# Design review: a minibinder against RaiA

The target is ribosome-associated translation inhibitor RaiA, from the FCB group of bacteria.

Target sequence: MKISITARHFSISEETRAYVDNEIKKILKIFDRIISANIILEKIKDYEYETEIIVQAPIKTLTIHEKDEDLIKSVDLAVGKMIRQLKKYKGQFKTKHEKFNDDQ

Starting binder sequence: QLSEAEYQAELREAAREFRALARQHPDLVDEFIEKFVKQNGVKEDTPAIERNIIASFAYFKEEGGGSPEETLRRMFAALDAQQ

Every structure and outcome here is a computed prediction; none comes from an assay.

## 1. Positions 4, 10, 79 and 81

This candidate tries leucine in place of the binder's Glu4, valine in place of Glu10, alanine in place of Leu79 and glutamine in place of Ala81; predicted binding drops. Leu79 rests against target Ile59, and alanine probably leaves a gap there. The other positions make little or no contact, but with four substitutions and no reliable pose, the cause is uncertain. The starting design remains the template for further changes.

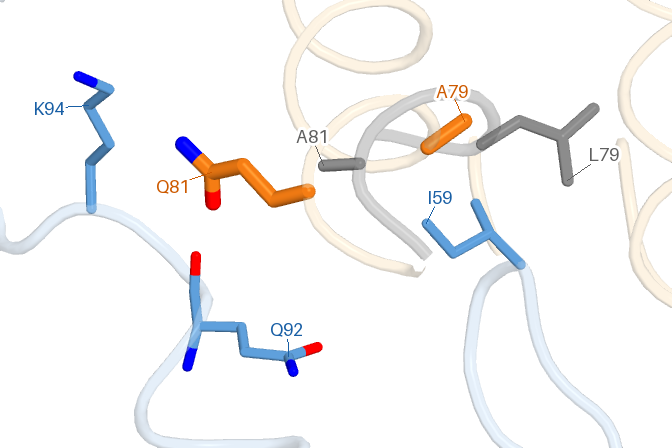
Alanine in place of Leu79 and glutamine in place of Ala81 (old side chains gray, new orange), with target Ile59, Gln92 and Lys94 in blue. The close-ups each come from a single predicted structure, whose polar contacts are dashed; the discussion ignores those that don't recur across predictions.

## 2. Position 44

Glutamine in place of Glu44 seems to help predicted binding. The glutamate, in a binder loop, has no lasting partner, whereas the glutamine grazes target Gln56 and Thr61. Binder Ser56 also settles against target Ile59. A neutral amide may suit these uncharged polar neighbours better than a carboxylate does. This candidate becomes the template.

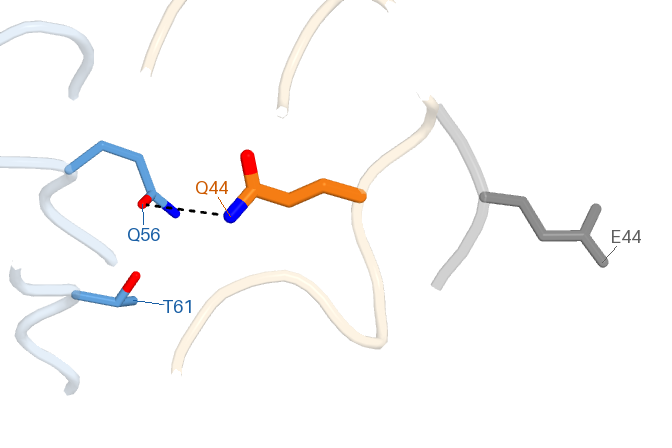
Glutamine in place of Glu44 near target Gln56 and Thr61, with the old binder laid onto the new pose.

## 3. Position 7

The predicted effect of glutamate in place of Tyr7, judged against the template, is a reduction in binding. The tyrosine, on the binder's first helix, only brushes target Arg33. An acid might be expected to attract that arginine, yet the candidate cannot be placed with confidence. So faint an original contact does not explain the loss.

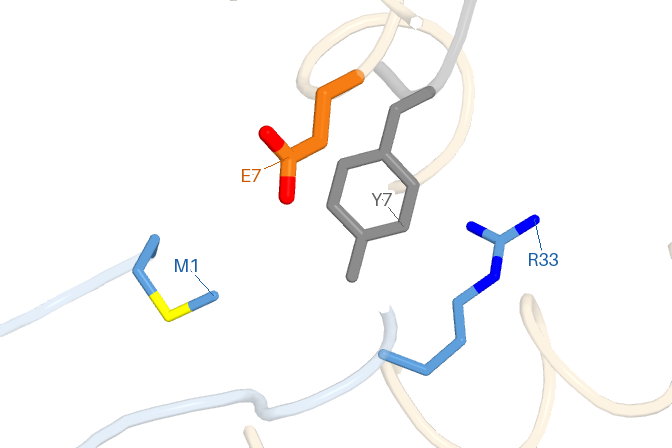
Glutamate in place of Tyr7, with target Met1 and Arg33.

## 4. Positions 40, 60, 75 and 79

With threonine in place of Asn40, isoleucine in place of Phe60, tyrosine in place of Met75 and valine in place of Leu79, the binder is expected to bind less tightly. Asn40 hydrogen-bonds to the target backbone at Ile59 and Thr61, while the other three original residues surround target Ile59. The replacements plausibly distort this pocket, though no dependable pose shows how, and none can be singled out.

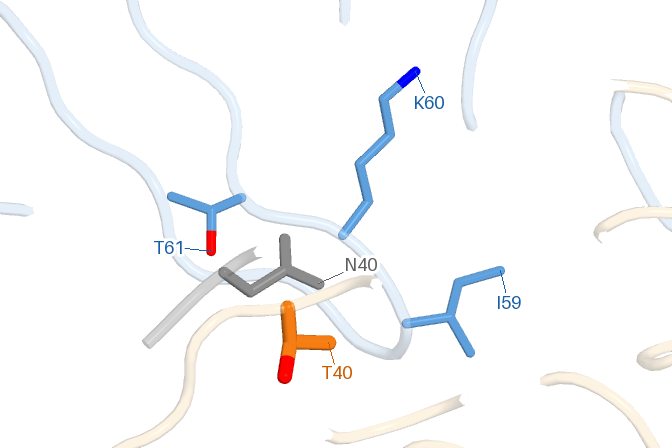
Threonine in place of Asn40, with target Ile59, Lys60 and Thr61.

## 5. Positions 56, 58, 62 and 82

Given glutamate in place of Ser56, proline in place of Ala58, glutamine in place of Glu62 and proline in place of Gln82, the binder's modelled grip loosens greatly. Ser56 lies against target Pro58 and hydrogen-bonds to the backbone of target Ile59, where glutamate may not fit. Both prolines also fall in helices, whose backbone hydrogen bonds they tend to interrupt. Either problem could contribute, but the pose is unresolved.

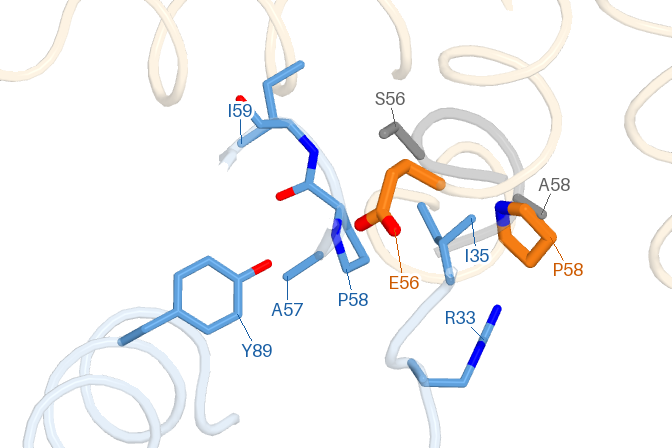
Glutamate in place of Ser56 and proline in place of Ala58, laid onto the template's pose near target Arg33, Pro58 and Ile59.

## 6. Position 10

Aspartate in place of Glu10 makes predicted binding weaker. In the template, Glu10 reaches from the first helix to form a salt bridge with target Arg33. Aspartate keeps the charge but is one methylene shorter, so it may fall short of the arginine. There is no trustworthy pose to confirm this.

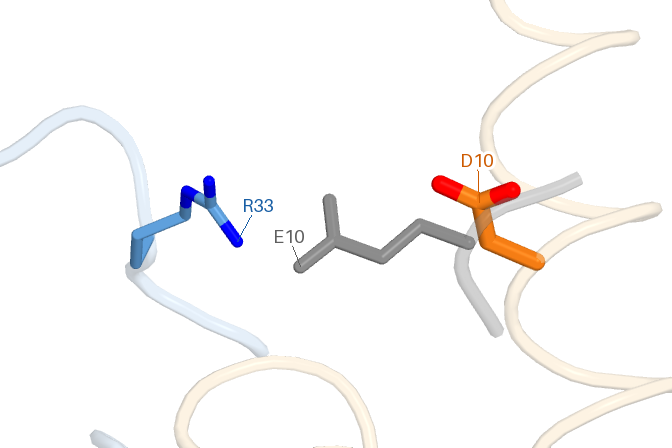
Aspartate in place of Glu10, with target Arg33.

## 7. Position 56

This candidate tries arginine in place of Ser56; binding drops, according to the model, and the binder's placement becomes uncertain. Serine lets the third helix sit close to target Pro58 and Ile59 while bonding to the backbone there. A long, charged side chain probably disrupts both the close approach and the bond.

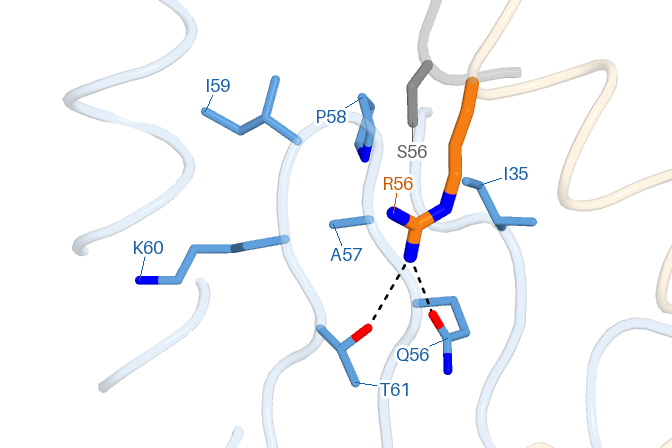
Arginine in place of Ser56, with target Ile35 and the stretch from Gln56 to Thr61.

## 8. Position 82

Leucine in place of Gln82 seems to help predicted binding a great deal. The glutamine, at the end of the fourth helix, leans only on target Lys60. Leucine keeps that contact and adds target Ile59, Tyr89, Gln92 and Phe93, apparently filling a largely hydrophobic hollow between the target's loop and helix. Binder Met75 eases away from target Ile59, but the gain prevails, and this candidate becomes the template.

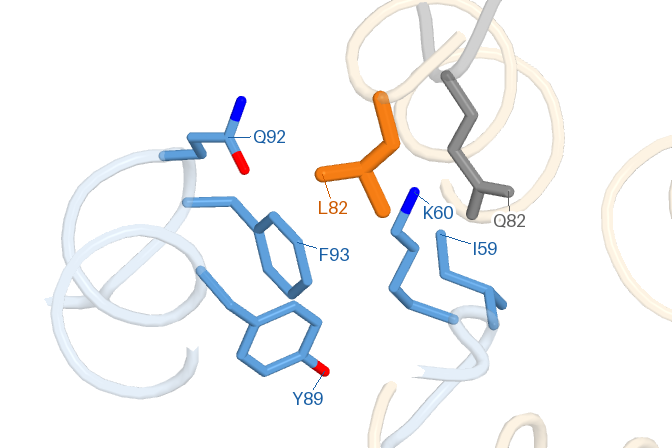
Leucine in place of Gln82, with target Ile59, Lys60, Tyr89, Gln92 and Phe93.

## 9. Position 40

The computed effect of histidine in place of Asn40 is a large reduction in binding. Histidine still touches target Lys60 and Thr61 and bonds to the backbone of target Ile59, but the bond to the Thr61 backbone disappears. Asparagine's amide can donate and accept hydrogen bonds at once, in a geometry the ring apparently cannot match. A new contact between binder Tyr59 and target Phe93 does not compensate.

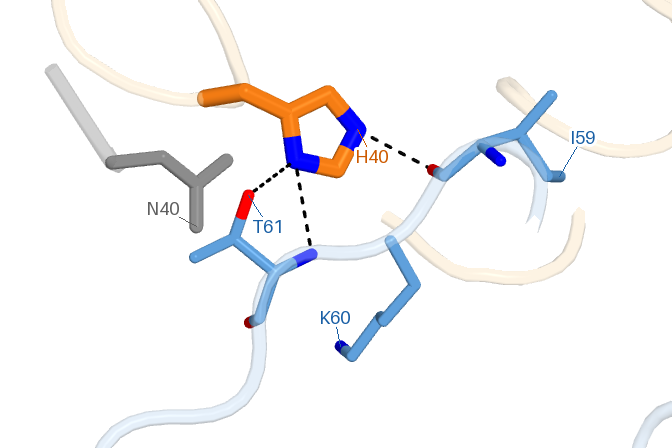
Histidine in place of Asn40, with target Ile59, Lys60 and Thr61.

## 10. Position 75

With tyrosine in place of Met75, the binder is expected to bind far less tightly. The methionine, on the fourth helix, now only skims target Ile59, so losing that contact hardly accounts for the result. A rigid ring may crowd the pocket or the binder's own core, although the model offers no reliable pose to check.

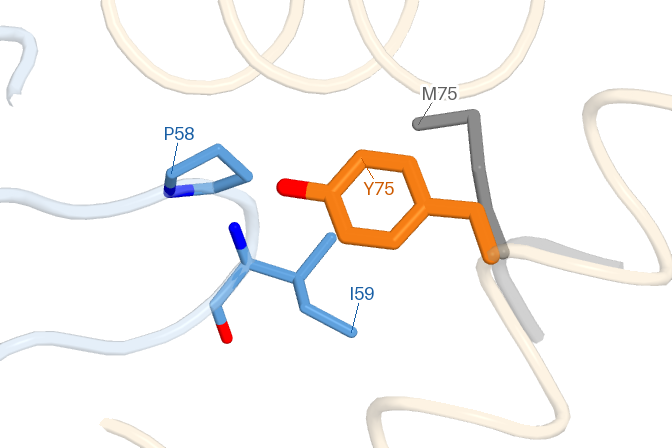
Tyrosine in place of Met75, laid onto the template's pose near target Pro58 and Ile59.

## 11. Position 51

With glutamate in place of Arg51, the binder's predicted grip neither tightens nor loosens. The arginine, on the third helix, makes glancing contact with target Lys2, and glutamate turns this into a salt bridge. The pairing may gain little because water already solvates both charges well. The template keeps Arg51.

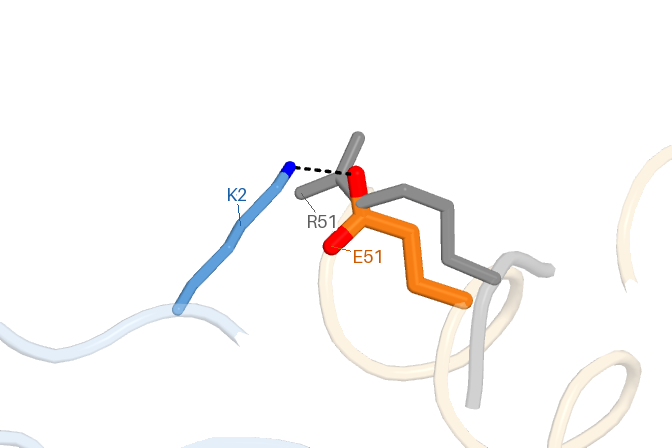
Glutamate in place of Arg51, with target Lys2.

## 12. Position 56

Tyrosine in place of Ser56 makes modelled binding much weaker, and no credible pose emerges. The aromatic ring replaces a small residue tucked against target Pro58 and bonded to the backbone of target Ile59. Arginine also fares poorly here, as does the candidate containing glutamate, which suggests that size matters more than charge.

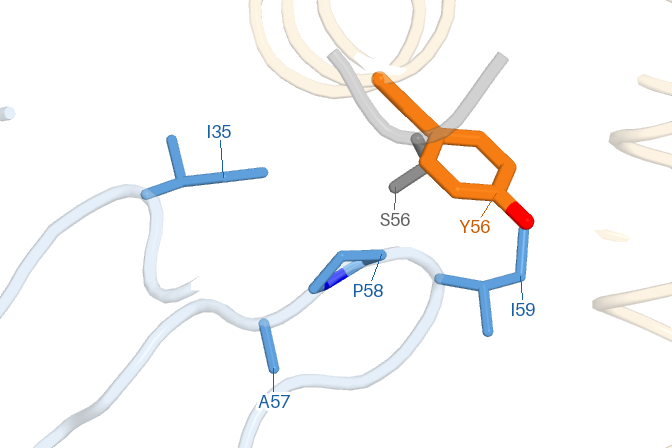
Tyrosine in place of Ser56, with target Ile35, Ala57, Pro58 and Ile59.

## 13. Positions 36 and 62

This candidate tries asparagine in place of Phe36 and leucine in place of Glu62; predicted binding drops sharply. Phe36, on the second helix, presses on target Ile59, which the smaller, polar asparagine scarcely reaches. Leu62 gives up faint contacts with target Arg33 and His97, and binder Glu10 loses its salt bridge to that arginine. Lost hydrophobic cover is a likely cause, but the two substitutions are not separated.

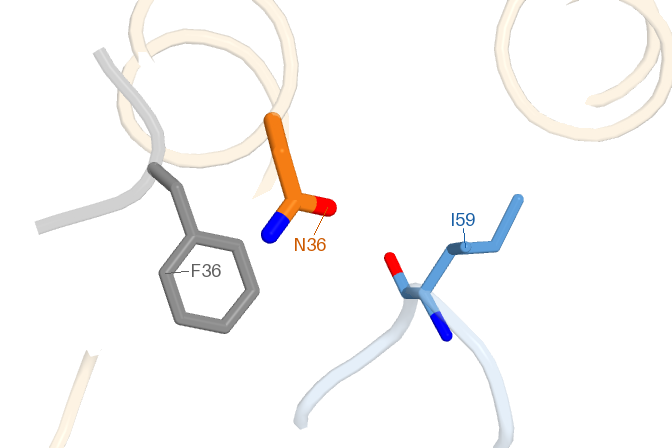
Asparagine in place of Phe36, with target Ile59.

## 14. Positions 36, 43, 52 and 59

Together, leucine in place of Phe36, arginine in place of Lys43, glutamine in place of Asn52 and phenylalanine in place of Tyr59 seem to help predicted binding. All four pass into the template.

The contacts change most at binder position 52, on the third helix. Asparagine engages only target Gln56, while the longer glutamine lies against target Ile35 and Gln56 and hydrogen-bonds to the target's Thr61 and its backbone at Ala57 and Lys60. Leu36 still covers target Ile59, Phe59 retains target Phe31, Arg33 and Pro58, and Arg43 has no stable partner. The added bonds could explain the gain, though no candidate isolates them.

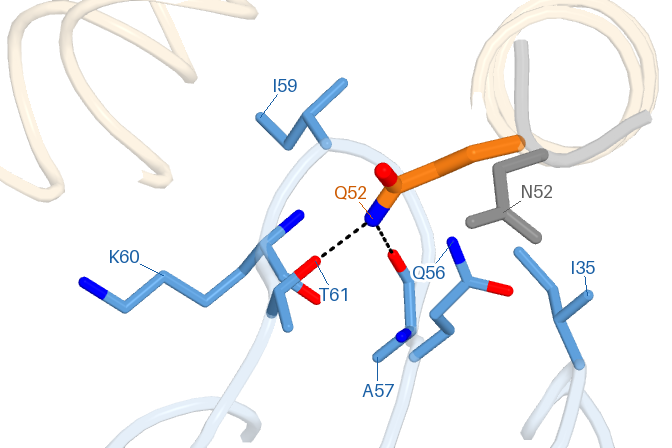
Glutamine in place of Asn52, with target Ile35, Gln56, Ala57, Lys60 and Thr61.

## 15. Position 7

Judged against the template, the predicted effect of arginine in place of Tyr7 is neutral. Arginine meets target Arg33 more fully than tyrosine does, but brings like charges together. Meanwhile binder Glu62 forms a salt bridge with target Arg33, and binder Ala78 meets target Phe93. These gains and the repulsion may cancel. Tyr7 stays.

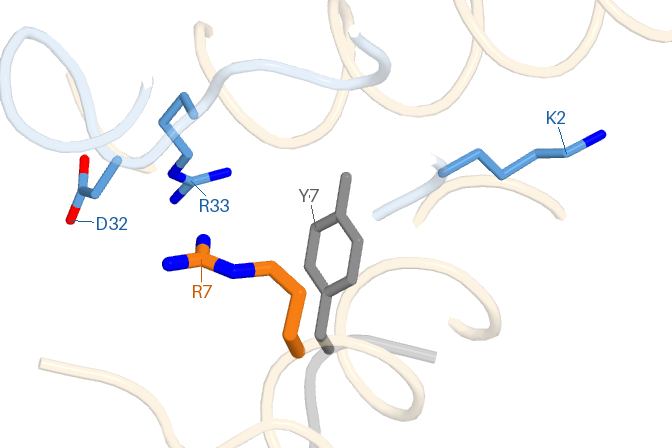
Arginine in place of Tyr7, with target Lys2, Asp32 and Arg33.

## 16. Position 51

With glutamate in place of Arg51, now on the newer template, the binder is expected to bind about as tightly. Arginine has no persistent contact here, and glutamate again pairs with target Lys2. Binder Gln52 also gains a hydrogen bond to target Gln56, and binder Leu82 a contact with target Lys60. These additions seem to be worth little, and the substitution is not kept.

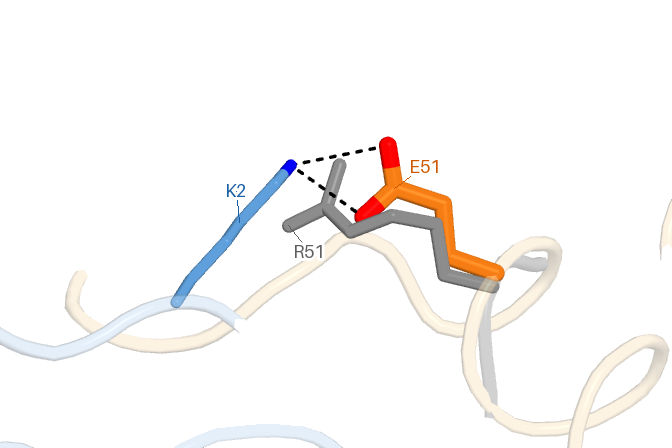
Glutamate in place of Arg51, alongside target Lys2.

## 17. Positions 2 and 7

Given isoleucine in place of Leu2 and arginine in place of Tyr7, the binder's modelled grip stays about the same. Neither side chain at position 2, in the binder's opening loop, engages the target. Arg7 again lies against target Arg33, where repulsion may offset the closer packing. The template is unchanged.

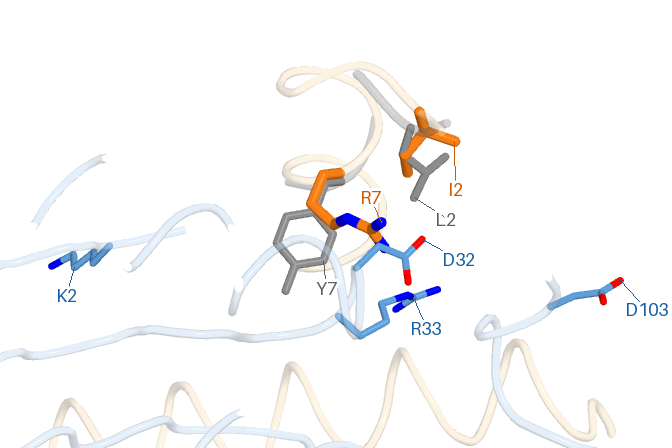
Arginine in place of Tyr7 and isoleucine in place of Leu2, with target Lys2, Asp32, Arg33 and Asp103.

## 18. Positions 19 and 39

Glutamate in place of Arg19 and leucine in place of Gln39 make predicted binding stronger. Position 19 has no steady contact before or after. Gln39 has none either, but leucine reaches from the second helix to target Ile59 and Lys60. Binder Phe32 and Ser56 also close on target Ile59 and binder Ala78 on target Phe93, while Asn40 loses its packing against target Thr61. Fuller burial of the target loop is the likelier explanation, although an effect of the charge reversal cannot be excluded. Both substitutions enter the template.

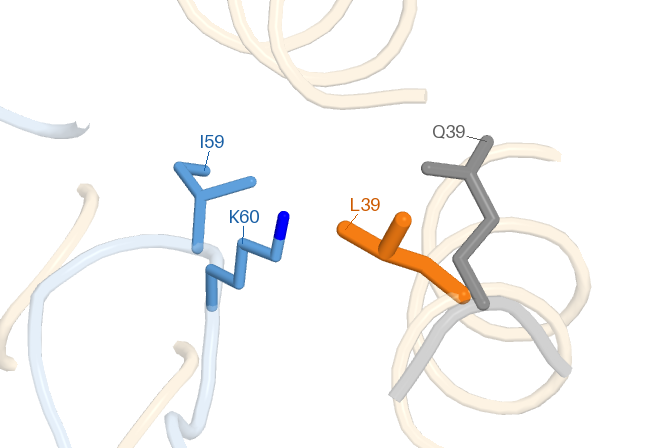
Leucine in place of Gln39, with target Ile59 and Lys60.

## 19. Positions 7, 43, 58 and 78

This candidate tries phenylalanine in place of Tyr7, glutamate in place of Arg43, glycine in place of Ala58 and leucine in place of Ala78; computed binding drops steeply. In the current template Arg43 forms a salt bridge with target Glu52, which glutamate forfeits. Leu78 reaches target Ile59, Gln92 and Phe93, but binder Leu82 loses its hold on that phenylalanine, suggesting crowding. Phe7 and Gly58 give up light contacts with target Arg33, and glycine may destabilize the third helix. The blame cannot be apportioned, and the template stands.

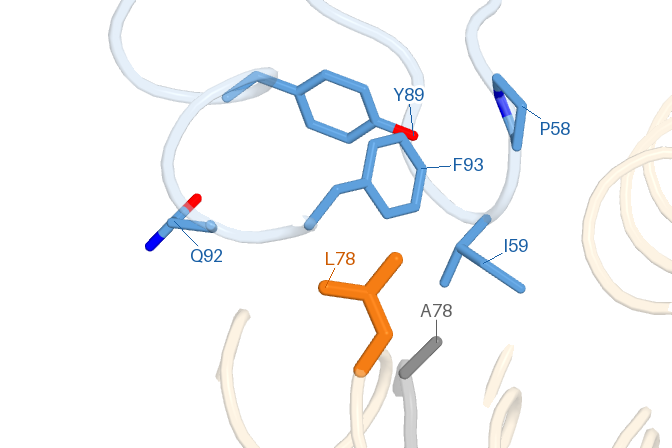
Leucine in place of Ala78, with target Pro58, Ile59, Tyr89, Gln92 and Phe93.

## The final design and what the target wants

The best design is candidate 18, predicted to bind far better than the start and modelled with a confident interface. It carries Glu19, Leu36, Leu39, Arg43, Gln44, Gln52, Phe59 and Leu82.

Final binder sequence: QLSEAEYQAELREAAREFEALARQHPDLVDEFIEKLVKLNGVRQDTPAIERQIIASFAFFKEEGGGSPEETLRRMFAALDALQ

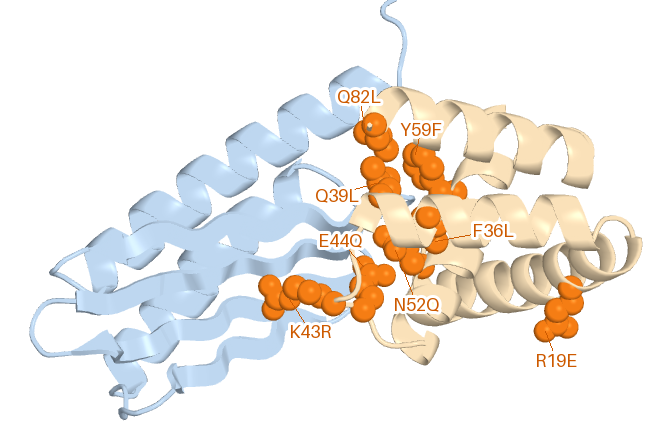
The final complex, with the target pale blue, the binder pale orange and the side chains that differ from the start as orange spheres.

The predictions favor a hydrophobic enclosure around target Ile59, built from binder Phe32, Leu36, Leu39, Phe60, Met75, Leu79 and Leu82. Leucine at 82, which also reaches target Tyr89 and Phe93, gives the clearest gain from a single substitution. Binder Phe59 extends the nonpolar surface toward target Phe31 and Pro58, while the small Ala55 and Ala78 meet target Ile35 and Phe93, respectively.

They also favor precisely sized polar residues along the target loop's backbone: asparagine at binder position 40, serine at 56 and probably glutamine at 52. Nearby, glutamine is preferred to glutamate at 44. Binder Glu10 and Arg43 pair with target Arg33 and Glu52, though only Glu10 is tested alone.

The predictions argue against bulk at binder position 56, histidine at 40, tyrosine at 75, a shorter acid at 10 and glutamate at 7. With less certainty, because the substitutions come in groups, they discourage smaller or polar residues in the hydrophobic enclosure, a larger residue at 78, and proline or glycine within the helices. A salt bridge to target Lys2 brings no predicted benefit on either template tried.